Client: My target is a Campylobacter receiver domain protein: MTKLNILAIDDDEITLKLLELILAENIYIDDFITAKDGLEAMEILEHRFDINLILLDIYMPRLDGFEFLNNFKQRQYLQDIPIIAISTDISQKQKALEFGVYDFLVKPIIKKPLNKLIKKIANG

My starting nanobody is: QLQLVESGGGLVQAGGSMRLSCAASGTAPIPAVGWHRQAPGKQRELVAKIQNGRAGYDDSVKGRFTISRDNTKNTVYLQMNSLKVEDTAVYYCAAIVKERSTDVYWGQGTQVTVSS

Predicted starting complex, target first:
Amino acid sequence: MTKLNILAIDDDEITLKLLELILAENIYIDDFITAKDGLEAMEILEHRFDINLILLDIYMPRLDGFEFLNNFKQRQYLQDIPIIAISTDISQKQKALEFGVYDFLVKPIIKKPLNKLIKKIANG
Amino acid sequence: QLQLVESGGGLVQAGGSMRLSCAASGTAPIPAVGWHRQAPGKQRELVAKIQNGRAGYDDSVKGRFTISRDNTKNTVYLQMNSLKVEDTAVYYCAAIVKERSTDVYWGQGTQVTVSS
């Protein structure tokens, strides 16, 4: 069983707060860190090299989530960090999977599906 | 408060090997340790880490570098083999410490210079 330090990247403060509340009682989570855009996320990742799960909103206004995935995965050891893509748009699921995300969740985030994925990743 | 002291850097010819050491003082839990490097004019980048007993490496060093940890000596090592000129950088040891809060500690850095 691996404890997870999660970085959630989303410009929607309501979504970030919902994720925090859902994850507060999850036994697999050590830390939950938020970023509002890709620049803030990269600054965090350069220092918190213990992050081992990313929740990524595909539609961020300042940075295309798919462009972030490309740049992110070319840098350093980051290719091995599982990314769960999040979107209001289910039609983006196949494209996100082709970019190599671990899985895809549709907003609004529901506790049971999220915790199931987290348990699977923590035990993998 | 944690102090990290790197040693083992210096000058080496391309194709050679070098071992860096990072000694940690203190008793705080250290769930993750790593080595970063910063080449001239570039951003600092993670080279290797140990977290939850598992090693991870940047693609540029996979198969050539090995990170290891001796908990009895509270020391982290980076064995660097088949060195290339592009490995020239200041190498920094880093530690994630979790007590009341999560803090990142950095060593002072040790210069590694690979000559052709």

Where do they meet?

Consultant: Numbering each chain sequentially, the site centers on target F49, surrounded by binder A32, H36, L46, K49, A94 and I96. Target H47, R48 and D50 flank it, with D30, D31, R75 and Y77 farther out. All structures and binding outcomes here are computed predictions, not measurements.

Client: Binder V33 in CDR1 grazes target F49, while I96 in CDR3 rests against target R48, F49 and D50. Judge the V33Q, I96W design: does binding drop?

Consultant: Yes, predicted binding drops sharply, and no reliable pose emerges. Tryptophan may crowd the central loop, but the mutations' effects cannot be separated.

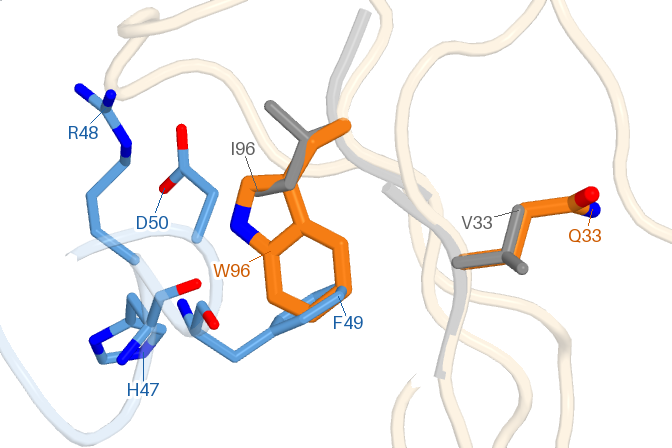
I96W and V33Q overlaid on the earlier pose near target H47 to D50, with old side chains gray, new ones orange and target residues blue. Here and below, any dashes link polar atoms that lie close in one sampled model; the text follows the consensus of the predictions, so the two can differ.

Client: Binder D58 in CDR2 skims target Q76 and Y77. Is binding diminished with D58I plus I96N, at that same central isoleucine?

Consultant: Yes, greatly diminished in the prediction, with no convincing pose. Polar asparagine may cover target F49 poorly, though D58I could contribute.

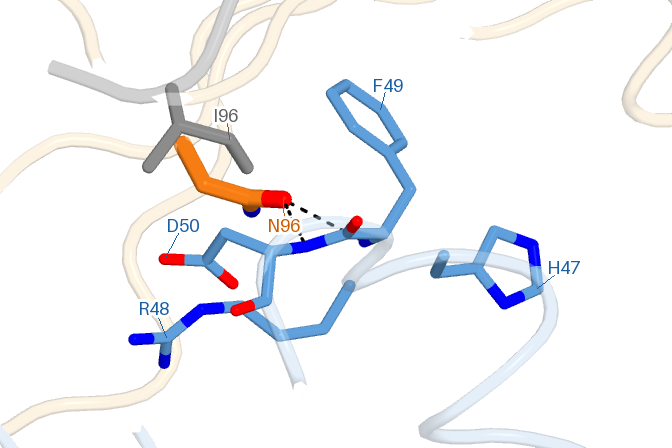
I96N beside target H47, R48, F49 and D50.

Client: Binder K98 in CDR3 forms a salt bridge with target D30. Could K98L cost some grip?

Consultant: Yes, the modeled grip loosens greatly, leaving no dependable pose. Leucine cannot pair with a carboxylate, which suggests the charge matters.

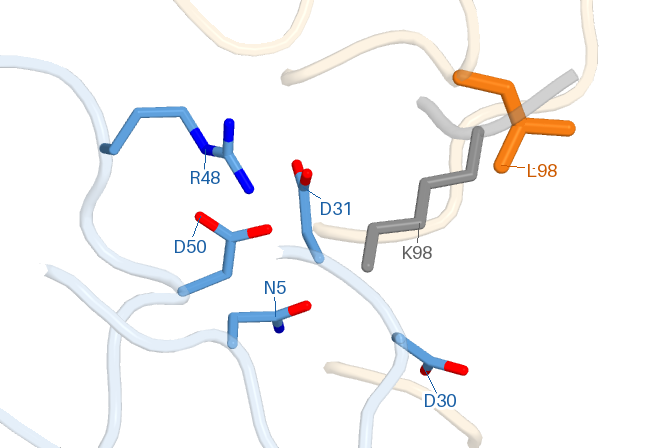
K98L with target N5, D30, D31, R48 and D50.

Client: Judge V33I alone, where the binder's valine just brushes target F49: does binding drop?

Consultant: Yes, predicted binding falls steeply, and the pose becomes uncertain. Such a faint contact doesn't explain why.

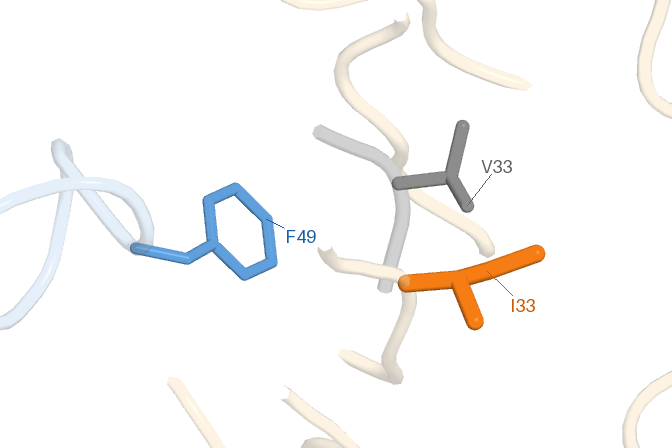
V33I beside target F49.

Client: Back to binder D58, at the fringe of target Q76 and Y77. Is binding diminished in the D58L design?

Consultant: No; predicted binding is enhanced. Leucine settles against target Q76 and L78, probably offering a nonpolar surface that suits this loop better than a carboxylate. This design becomes the template, the best so far and the base for further mutations.

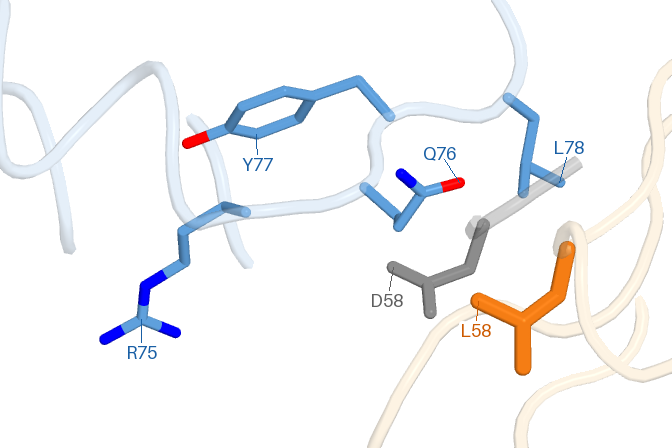
D58L with target R75, Q76, Y77 and L78.

Client: In CDR1, binder A32 lies against target F49, which V33 hardly reaches. Could A32V with V33A cost some grip?

Consultant: Yes, the expected grip is far looser than the template's, without a credible pose. Reshaping adjacent residues may disturb the fit around target F49.

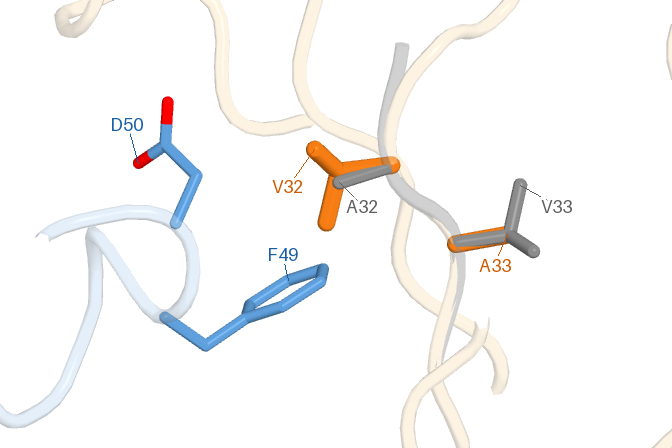
A32V and V33A overlaid on the earlier pose, with target F49 and D50.

Client: Binder V104 in CDR3 lightly touches target H47 and R48, as V33 does target F49. Judge V33A with V104T: does binding drop?

Consultant: Yes, it is predicted to drop. Binder T104 hydrogen-bonds to the backbone of target H47, and A33 remains marginal. Binder K98 loses a hydrogen bond to target N5, along with an unfavorable closeness to positive R48. Losing valine's bulk at binder position 33 may outweigh the new bond.

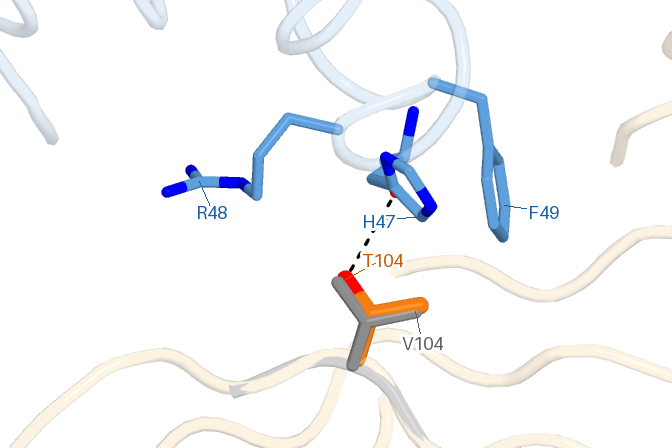
V104T near target H47, R48 and F49.

Client: Binder G34 in CDR1 scarcely meets target F49. Is binding diminished in the G34M design?

Consultant: Yes, modeled binding is severely diminished, and no trustworthy pose remains. Glycine has no side chain, so methionine may fill space that target F49 needs.

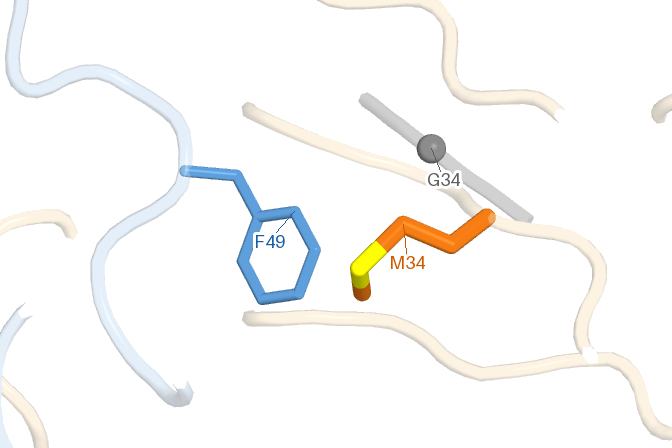
G34M beside target F49.

Client: Binder D103 in CDR3 has no stable target contact, and V104 grazes target H47 and R48. Could D103E with V104T cost some grip?

Consultant: No, the predicted grip tightens, and this becomes the template, keeping D58L. Binder T104 both hydrogen-bonds to target H47's backbone and nestles against that residue. Binder E103 finds no lasting partner, and K98 again parts from target N5 and R48. Threonine plausibly helps by adding a hydroxyl to a valine-like shape, but neither mutation is tested alone.

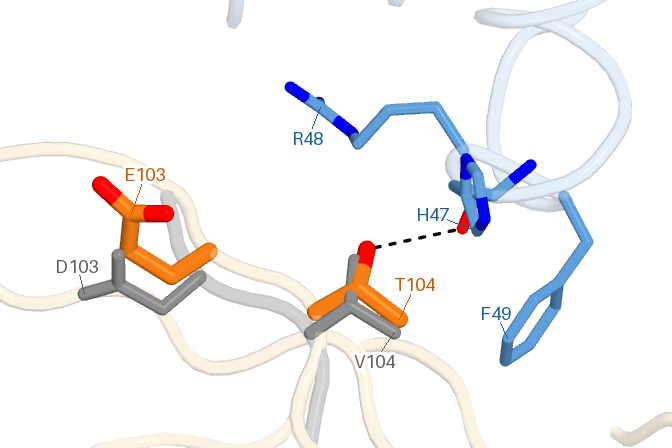
V104T and D103E with target H47, R48 and F49.

Client: Judge T104I, replacing that partner of target H47, together with V33M at the edge of target F49: does binding drop?

Consultant: Yes, computed binding drops far below the new template's, with no reliable pose. Isoleucine lacks the hydrogen-bonding hydroxyl, although V33M may also be responsible.

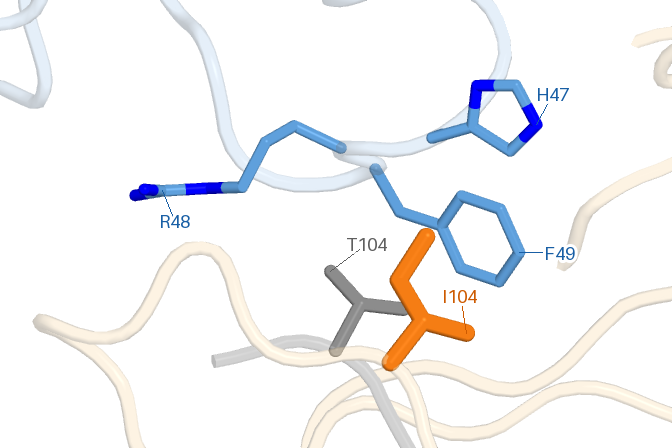
T104I near target H47, R48 and F49.

Client: In CDR3, binder A94 contacts target F49, while T102 hydrogen-bonds to target D31 and leans on R48. Is binding diminished with A94V and T102D?

Consultant: Yes, it is predicted to be much diminished. Binder V94 still meets target F49, but D102 has no steady contact, perhaps because target D31 repels it. Binder T104 and W106 also lose their packing against target H47, and binder D59 loses its backbone hydrogen bond to target Q76.

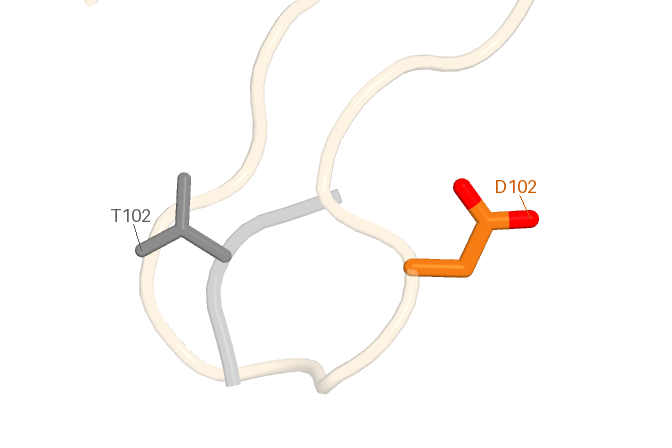
T102D with the old binder overlaid on the new pose, and no target residue close enough to draw.

Client: Binder L58 sits against target Q76 and L78, while S101 in CDR3 has no regular partner. Could L58D with S101Y cost some grip?

Consultant: Yes, the modeled grip loosens markedly. Binder D58 only skims target Q76 and Y77, and Y101 makes no stable contact. Binder L46 trades target L78 for Y77, and binder K49 loses target L78 and Q79. Binder K98 gains a salt bridge to target D31, apparently too little to compensate.

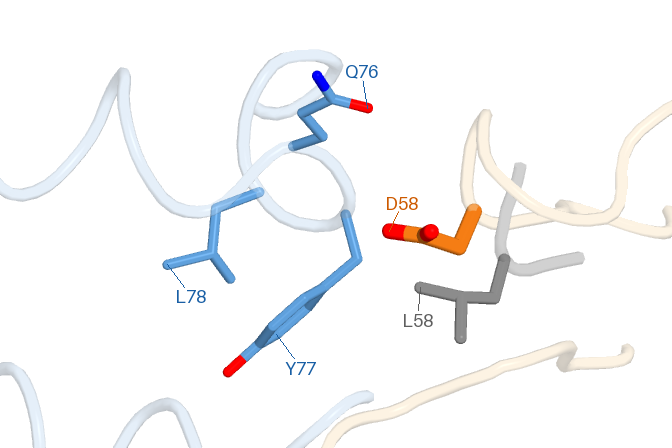
L58D with target Q76, Y77 and L78.

Client: Judge L58A, trimming that same leucine, with V33Y on the margin of target F49: does binding drop?

Consultant: Yes, expected binding drops. Binder Y33 stays marginal, A58 merely brushes target Y77, and binder L46 and K49 again lose target L78. That recurring loss suggests leucine helps its neighbors engage this loop. With tyrosine still allowing a pose, bulk alone cannot explain the V33I result.

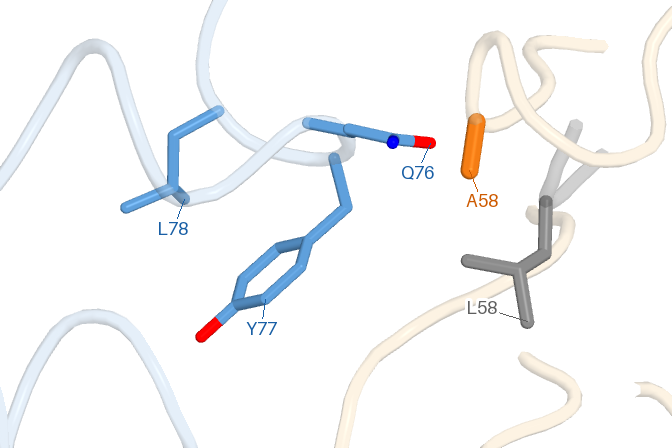
L58A with target Q76, Y77 and L78.

Client: Is binding diminished with A32V alone, enlarging the binder's alanine against target F49?

Consultant: Yes, diminished in the prediction. Valine reaches target D50 as well as F49, but binder L46 and K49 lose target L78. Binder D59 loses its bond to target Q76 and nears the like-charged target D80. The extra bulk may shift how the nanobody sits.

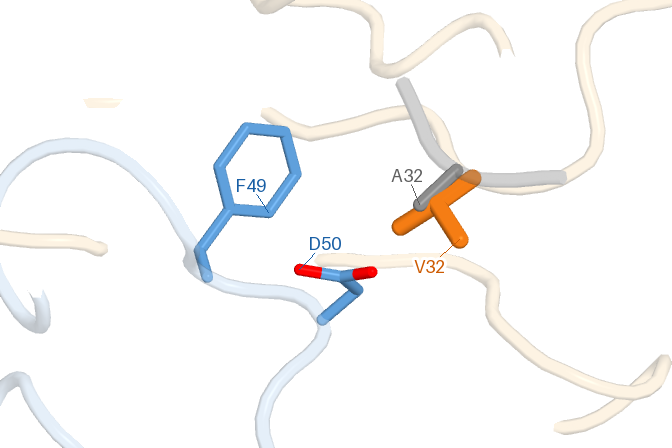
A32V beside target F49 and D50.

Client: Binder N52 in CDR2 faintly touches target T2, K3 and the target's own N52, while binder V33 grazes target F49. Could V33T with N52Y cost some grip?

Consultant: Yes, the predicted grip loosens greatly. Binder Y52 lies against target K3, and T33 remains peripheral. Binder E45, L46 and L58 pick up target Y77, while contacts with target L78 and Q79 are lost. That looks like a poor exchange, which either mutation might cause.

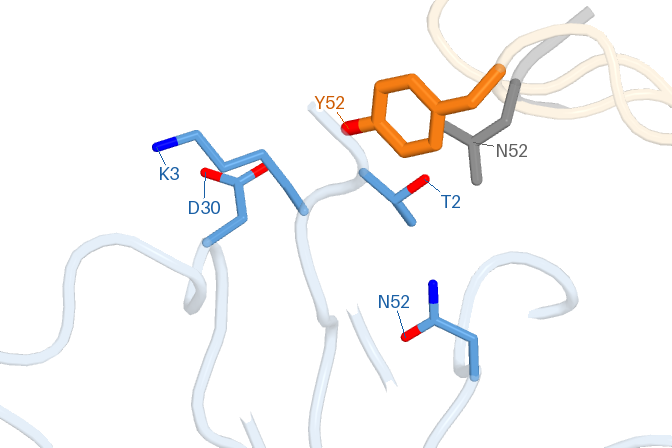
Binder N52Y with target T2, K3, D30 and N52.

Client: Binder P31 in CDR1 has no persistent target contact. Judge P31I: does binding drop?

Consultant: Yes, computed binding drops steeply. Isoleucine reaches target D50, but binder K98 exchanges its salt bridge to target D30 for packing and a backbone hydrogen bond. Binder D59 loses its bond to target Q76, and T104 its packing against target H47. Proline's rigidity may hold CDR1 in a useful shape.

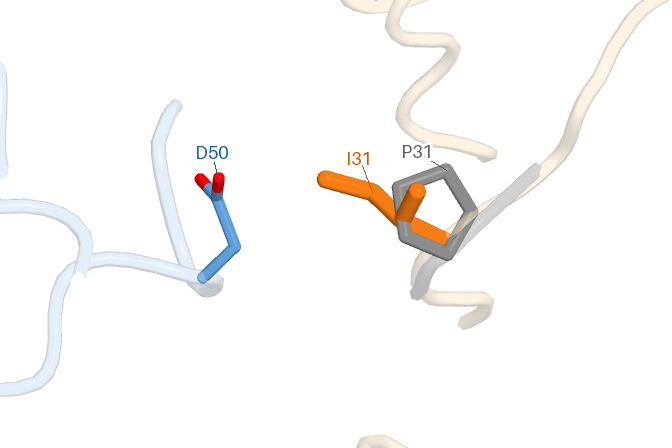
P31I beside target D50.

Client: Which design is best overall?

Consultant: The template carrying D58L, D103E and V104T. It is predicted to bind far better than the start, with moderate confidence in its interface: QLQLVESGGGLVQAGGSMRLSCAASGTAPIPAVGWHRQAPGKQRELVAKIQNGRAGYLDSVKGRFTISRDNTKNTVYLQMNSLKVEDTAVYYCAAIVKERSTETYWGQGTQVTVSS

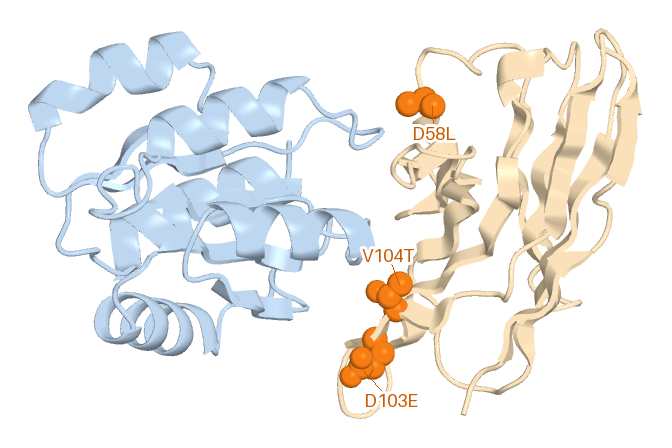
The final complex, with the target pale blue, the binder pale orange and side chains changed from the start as orange spheres.

Client: What does this target want from a binder?

Consultant: The predictions favor a snug pocket for target F49, with small binder residues at 32, 34 and probably 94, lined by H36, L46, K49 and hydrophobic I96. Binder K49 and Q51 hydrogen-bond to the backbone of target F49 and D50, respectively.

Around that pocket, they favor leucine at binder position 58 against target Q76 and L78, and a positive side chain at 98 facing target D30. Less certainly, they favor threonines at 102 and 104, bonding to target D31 and the H47 backbone, with binder W106 also covering H47.

They argue against enlarging the pocket's small residues, replacing binder P31 or V33, or placing an acid at 58 or 102. Added contacts tend not to help when the modeled hold on target L78 or D30 is disturbed.